The target is a flagellar hook associated protein from Bacillales.

Target sequence: MDKTSFHPIHSLPVNRTHHKPVKADKLTQTPFSLQLQSAIQSKNQLTISKHATERLEQRGINISQERWNRIEEKVSQAKAKGVSDSLVLLKDAALIVSAKNNTVITAMGRQEAEEQIFTNINGTIVMEN

Starting design, a 75-residue minibinder: QIVLSEKEEDRVYDQVMIDLSQAGDKEIDELSYAQERRFLRRLISKGFTNPNELDSAEVIAEYKAFLAEEAAAAQ

Folding the sequences together gives this model.
């Protein structure tokens, strides 16, 4: 079988082809505004580090996507003002966020945050829940 | 000799991650779970036991030394 046996490891042929690929099908499921939002969100979107993910789960902290979106926007605004490291205070939680790297470093409940001193924070974001 | 509860260890390691992130290195040079436990044990044995009293320069120096020792042991 083998008529395609001569199939280079990439490229060569059409394989990459592959074909009709990908494109249209994703686009047809997502209106233009959704694609634009995806591009905008990838500029503003926070990465949640592995450590922060574990702490959110371990400490039972639930943040809705709507709240994540607002946190992302405020962190982006803080970065534009020169903030590199931000404390984000929510009603029930505290996040340490590297605005420079757009990454959530850790998360804790407010009682846990009360027992800790955070240094080298040059921005604070306070949000209502 | 120094015994910390699991919650106390978690708070120390939270501050360690903050300090390493603020050092400006790639903050996602993540250790394996086994390496994290060895690194935390190393820090505790050297007296890094209160997250409010950690010296970030010392934490960063210990992290770099730990990485070098882990790389050497892997050879």
């Amino acid at each position: 079988m083998d008529k395609t046996s001569f199939h280079p490891i990439h490229s060569l042929p059409v394989n990459r082809t592959h074909h009709k690929p990908v494109k249209a099908d994703k686009l047809t499921q997502t209106p233009f505004s959704l694609q634009l939002q995806s591009a905008i969100q990838s500029k503003n979107q926070l990465t949640i580090s592995k450590h922060a993910t574990e702490r959110l789960e371990q400490r039972g902290i639930n943040i809705s996507q709507e709240r994540w979106n607002r946190i992302e926007e405020k962190v982006s605004q803080a970065k534009a003002k020169g903030v590199s490291d931000s404390l984000v205070l929510l009603k029930d939680a505290a996040l340490i966020v590297s605005a420079k790297n757009n990454t959530v470093i850790t998360a804790m409940g407010r009682q846990e945050a009360e027992e800790q001193i955070f240094t080298n924070i040059n921005g604070t974001i306070v949000m209502e829940n | 000799q120094i015994v910390l509860s699991e919650k106390e260890e978690d708070r120390v390691y939270d501050q360690v991650m903050i300090d390493l992130s603020q050092a400006g290195d790639k903050e996602i040079d993540e250790l394996s779970y086994a390496q994290e436990r060895r690194f935390l044990r190393r820090l505790i044995s050297k007296g890094f036991t209160n997250p409010n009293e950690l010296d970030s320069a010392e934490v960063i120096a210990e992290y770099k030394a730990f990485l070098a020792e882990e790389a050497a042991a892997a050879q």

All structures and binding effects here are computed, not measured.

The starting design docks mainly through helix 1. Its D10 and D14 face target R55 and nearby polar residues, while R11 pairs with target E115. Further along, binder Y13 and M17 lie against target H51, and I18 rests on target I96, T106 and F118. Binder N52, in a loop, hydrogen-bonds to the target backbone. All mutations are in the binder.

## Candidate 1

R11->Q replaces the salt-bridge partner of target E115, and E27->D shortens a residue that grazes target N101. Predicted binding is weaker than for the starting design. Q11 contacts target Q116, and binder K7 takes over the bridge, apparently without making up the loss.

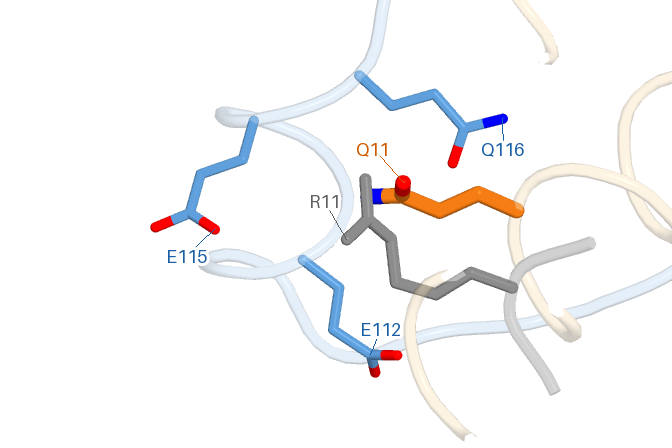
R11->Q near target E112, E115 and Q116, with the old side chain gray, the new one orange and target residues blue. Dashes in these pictures mark polar contacts in a single prediction; only those that persist from model to model count as bonds in the text.

## Candidate 2

D14->N neutralizes an aspartate that pairs with target R55 and R59 and hydrogen-bonds to H51 and T106. L31->I alters a marginal contact with target K50. This candidate is predicted to bind much more weakly. The pose shifts and N14 bonds to target T106 and Q116, suggesting that the charge helped anchor helix 1.

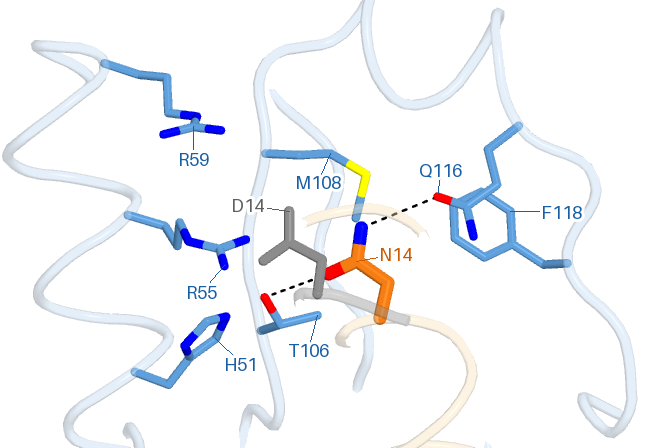
D14->N among target H51, R55, R59, T106 and Q116.

## Candidate 3

M17->Y changes a residue lying against target H51, while K7->R and D19->A affect positions without stable contacts. Predicted binding is improved, and this becomes the running best. Y17 spans target S49, H51 and I105. Its ring plausibly covers this surface better, though the three mutations cannot be separated.

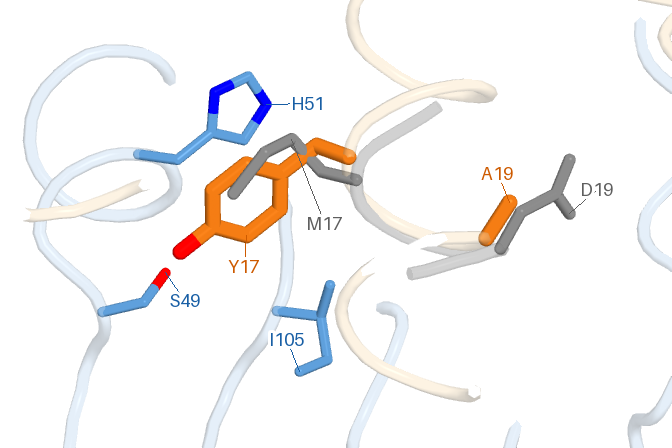
M17->Y and D19->A with target S49, H51 and I105.

## Candidate 4

R11->Q, at a residue touching target E115 and Q116, is paired with E36->Q, which removes a negative charge near target E54. The pair is expected to hurt considerably. Q11 hydrogen-bonds to E115, binder R7 forms a salt bridge there, and D10 loses its bond to target Q58. These exchanges do not readily explain so large a drop.

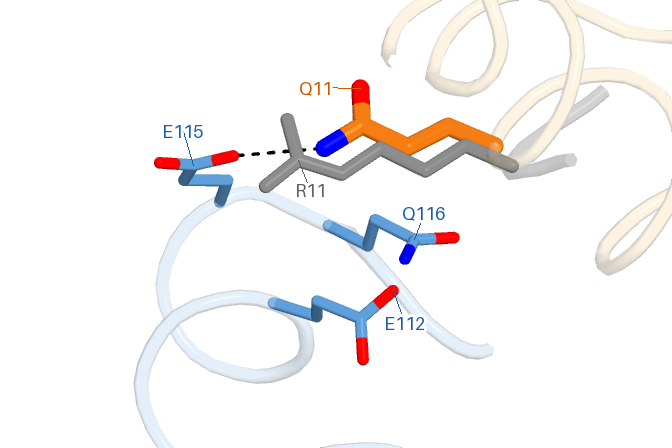
R11->Q beside target E112, E115 and Q116.

## Candidate 5

D10->A removes a carboxylate that engages target R55 and Q58, and E36->V removes the one near target E54. Predicted binding is greatly reduced. A10 only brushes the target arginines, and binder D14 loses its bridge to target R59. Poorer charge pairing is the likely cause.

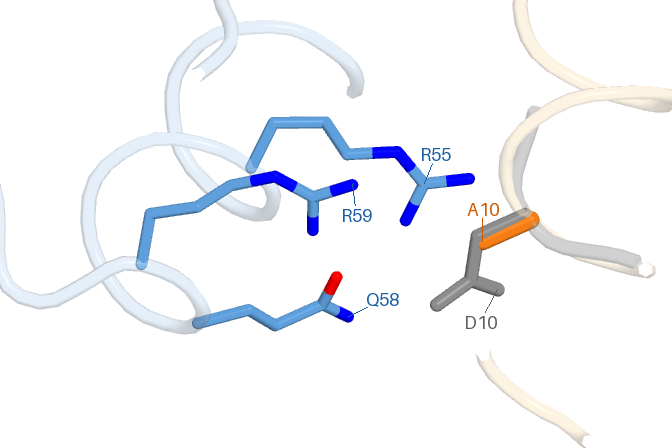
D10->A facing target R55, Q58 and R59.

## Candidate 6

L20->A and I28->V trim hydrophobic residues in helices 1 and 2, neither in regular contact with the target. Together they are predicted to be very harmful. Binder D29 gains contacts with target S49, K50 and H51, so the explanation may lie away from the interface, in looser packing within the binder.

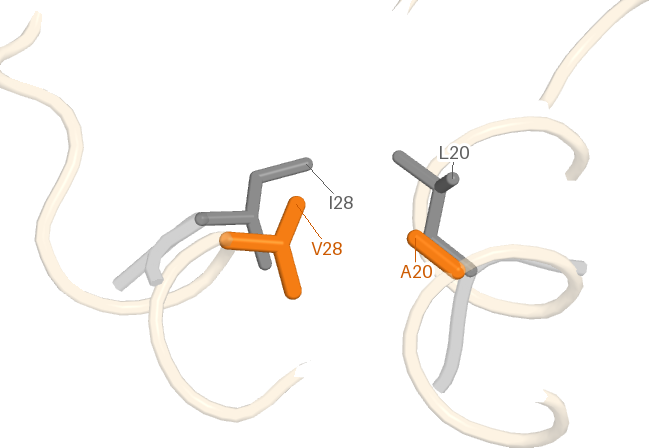
L20->A and I28->V, with the old binder laid onto the new pose and no target residue close enough to draw.

## Candidate 7

R11->K keeps a positive charge beside target E115 and Q116, while E36->R reverses the charge near target E54. Predicted binding is weaker. K11 retains the bridge and R36 pairs with E54, but binder D10 loses target Q58, and D14 loses target R59 and lies near acidic E112. That disturbance may outweigh the new pair.

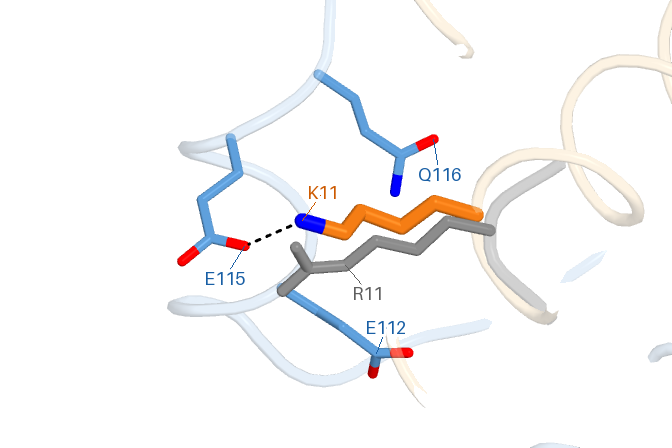
R11->K beside target E112, E115 and Q116.

## Candidate 8

D10->V replaces the partner of target R55 and Q58, D29->Y enlarges a residue against target K50, and N52->S shortens one bonded to the backbone of target E115 and I117. The candidate is predicted to bind far more weakly. No reliable pose emerges, perhaps because separate polar anchors are removed together.

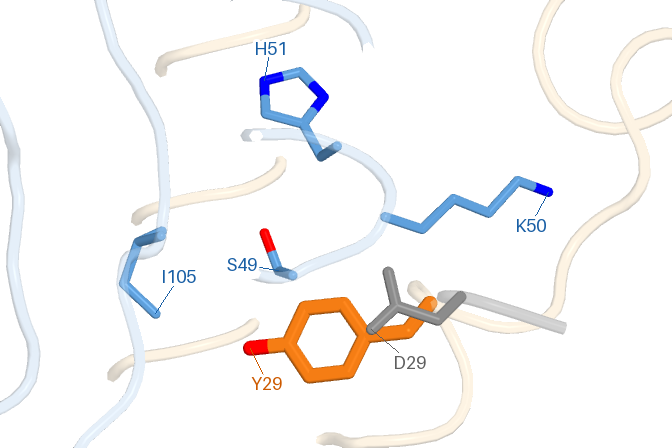
D29->Y, laid onto the earlier design's pose, near target S49, K50, H51 and I105.

## Candidate 9

Y13->M changes a neighbor of target H51, and S21->F enlarges a small residue resting on target I105. Predicted binding is stronger, and both mutations join the running best. M13 makes little contact, whereas F21 covers target S49, T103 and I105, and binder E30 engages target K50. The ring probably fills space that serine left open, although its effect is not isolated.

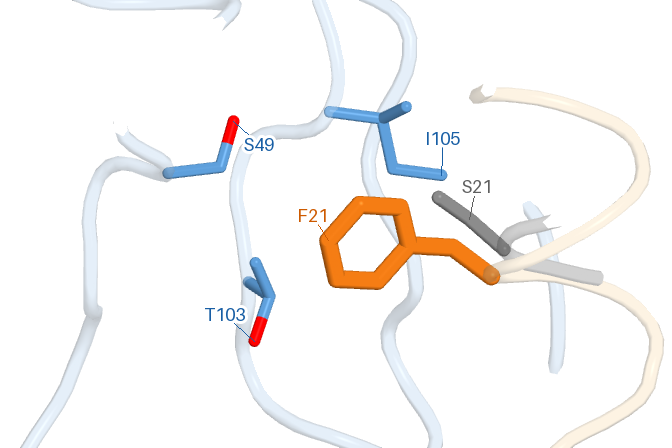
S21->F against target S49, T103 and I105.

## Candidate 10

D10->L makes the partner of target R55 and Q58 nonpolar, and I18->V shortens the residue on target I96, T106 and F118. These mutations are expected to hurt. L10 still leans on R55 without polar bonds, and V18 no longer reaches T106. Either loss could be responsible.

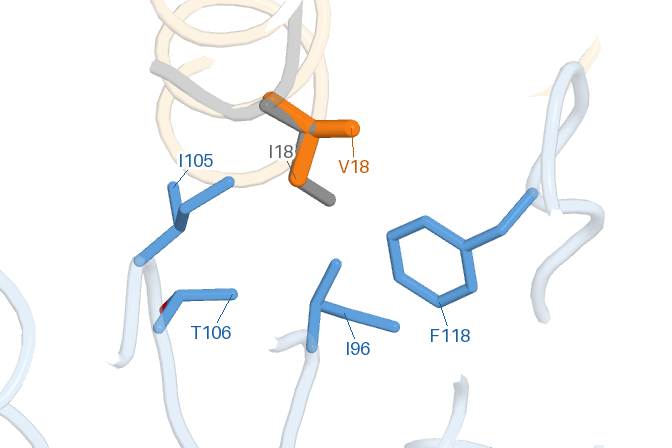
I18->V over target I96, I105, T106 and F118.

## Candidate 11

Q15->Y replaces a residue hydrogen-bonded to target Q116 and I117, Q22->M one touching target D85 and T119, and P51->L one skimming Q116. Predicted binding is sharply reduced. M22 lies against target D85, I105 and N120, but Y15 finds no lasting partner, and binder I18 loses target F118. The lost hydrogen bonds may matter more than the added nonpolar surface.

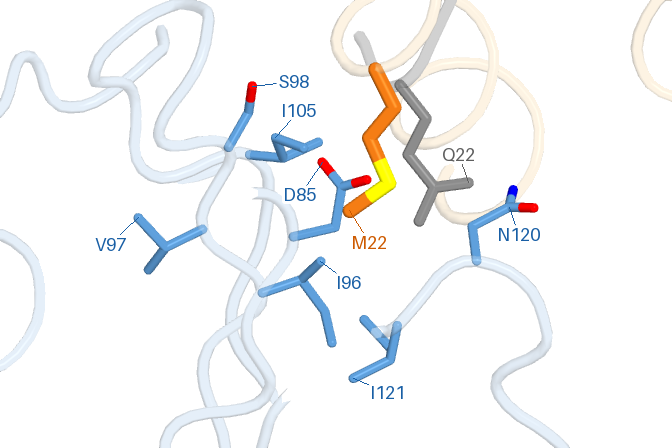
Q22->M near target D85, I96, I105 and N120.

## Candidate 12

F21->Y adds a hydroxyl to the ring on target S49, T103 and I105. E30->S shortens a residue bonded to the backbone of target K50 and H51, and S32->Q changes one at the edge of K50. The combination is predicted to be harmful. Y21 loses S49, and neither S30 nor Q32 holds the target, which may loosen this end of the interface.

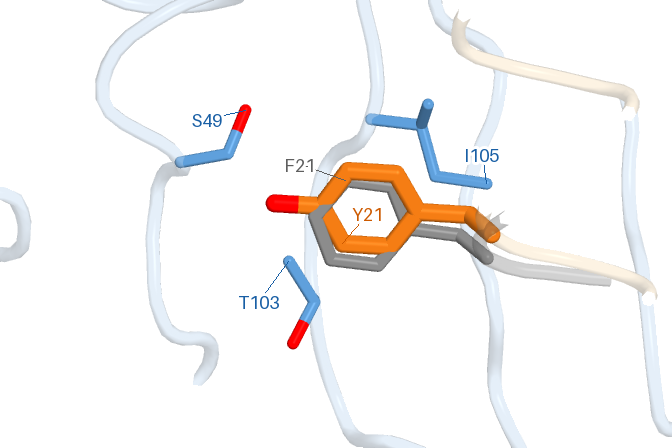
F21->Y against target S49, T103 and I105.

## Candidate 13

R11->Q replaces an arginine now bridging target E112 and E115, while F39->L and Y63->F alter residues outside the interface. Predicted binding is essentially unchanged, and candidate 9 remains the running best. Q11 and binder R7 both engage E115, and binder D29 takes over E30's bond to target K50, so gains and losses may cancel.

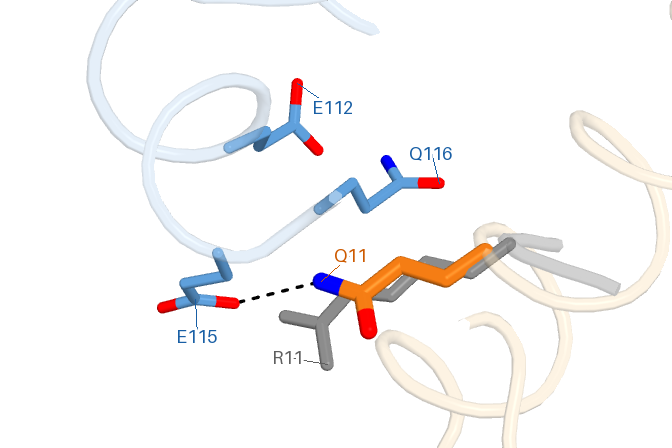
R11->Q with target E112, E115 and Q116.

## Candidate 14

R11->H replaces the same partner of target E112 and E115, and P51->T changes the loop residue skimming target Q116. Predicted binding is much weaker. H11 touches only Q116, and binder D14, Q15 and I18 also lose contacts. A short, mostly neutral histidine probably serves the glutamates poorly, though the loop change may contribute.

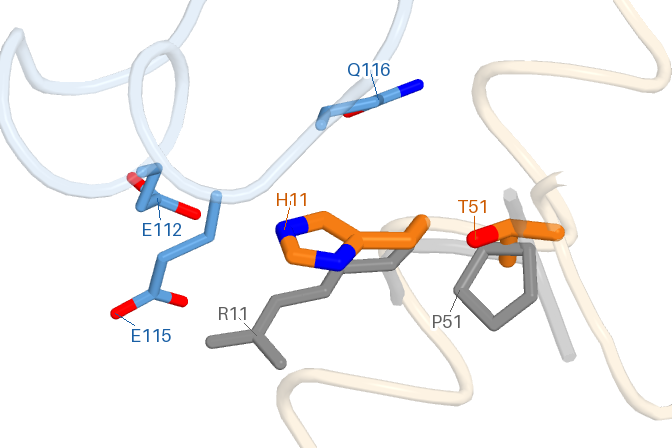
R11->H and P51->T near target E112, E115 and Q116.

## Candidate 15

R11->Q again removes the arginine at target E112 and E115, now with E30->R, at a residue bonded to the backbone of target K50 and H51. This candidate is predicted to bind more tightly and becomes the running best. Binder Q11 and R7 engage E115, and D29 meets target S49 and K50, while R30 has no stable partner. Candidate 13 makes similar contacts, so these alone do not explain the gain.

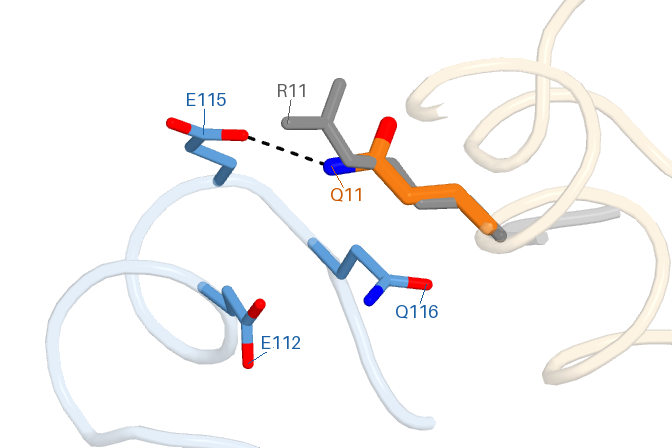
R11->Q facing target E112, E115 and Q116.

## Candidate 16

Y17->Q removes the ring against target H51, K26->E reverses a charge grazing target T103, and E8->Q changes a residue without stable contacts. The set is expected to hurt substantially. Q17 touches target H51 and I105, but binder F21 loses target S49 and D14 loses target R59. The tyrosine may help seat its neighbors, though the binder's more negative charge could also matter.

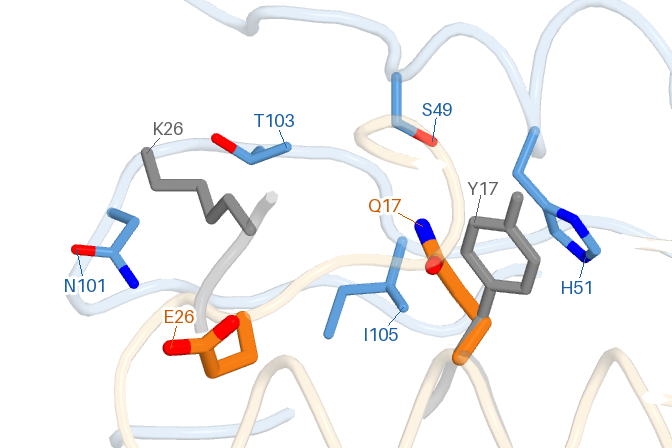
Y17->Q and K26->E with target S49, H51, N101, T103 and I105.

## Candidate 17

Q15->F replaces the amide bonded to target Q116 and I117, and I18->W enlarges the residue on target I96, T106 and F118. Predicted binding is greatly reduced. Both side chains leave their former partners and lie near target N120, suggesting that these rings are too bulky for the original fit.

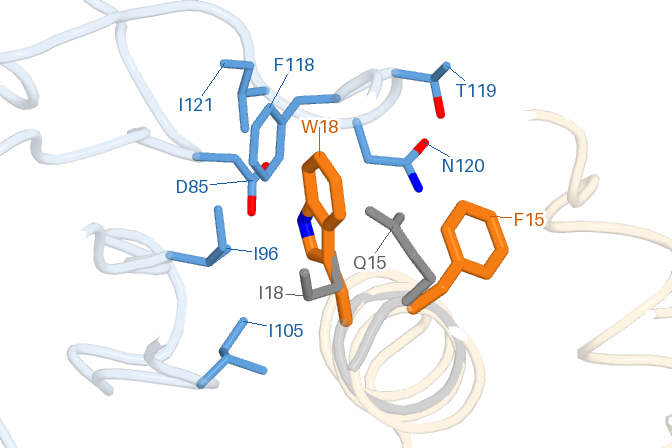
I18->W and Q15->F, with the old binder laid onto the new pose, near target I96, F118, T119 and N120.

## The final design

Candidate 15 is the best overall and is predicted to bind far more tightly than the starting design, with a confidently modelled interface. It carries K7->R, R11->Q, Y13->M, M17->Y, D19->A, S21->F and E30->R.

Final sequence: QIVLSEREEDQVMDQVYIALFQAGDKEIDRLSYAQERRFLRRLISKGFTNPNELDSAEVIAEYKAFLAEEAAAAQ

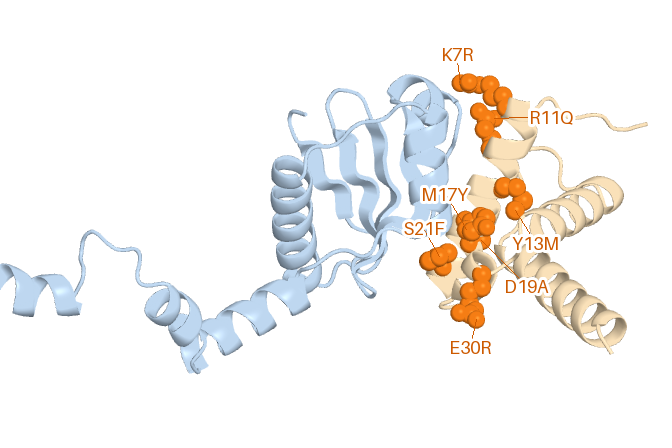
The final complex, with the target pale blue, the binder pale orange and side chains that differ from the start as orange spheres.

Because every candidate combines mutations, preferences at single positions are inferences. The predictions favor an interface carried by helix 1, with aspartates at binder positions 10 and 14 facing target R55 and R59. They favor aromatic rings at 17 and 21, over target H51, S49, T103 and I105, and isoleucine at 18, on target I96, T106 and F118. Amides at 15 and 52 supply hydrogen bonds around target Q116 and I117, and binder D29 holds the backbone of target K50 and H51. Position 11 depends on context: glutamine can serve alongside R7 at target E115, but its outcome varies with the accompanying mutations.

The predictions disfavor neutralizing binder D10 or D14, placing bulky rings at 15 or 18, and trimming L20 and I28 together, even though those two residues make no lasting contact with the target.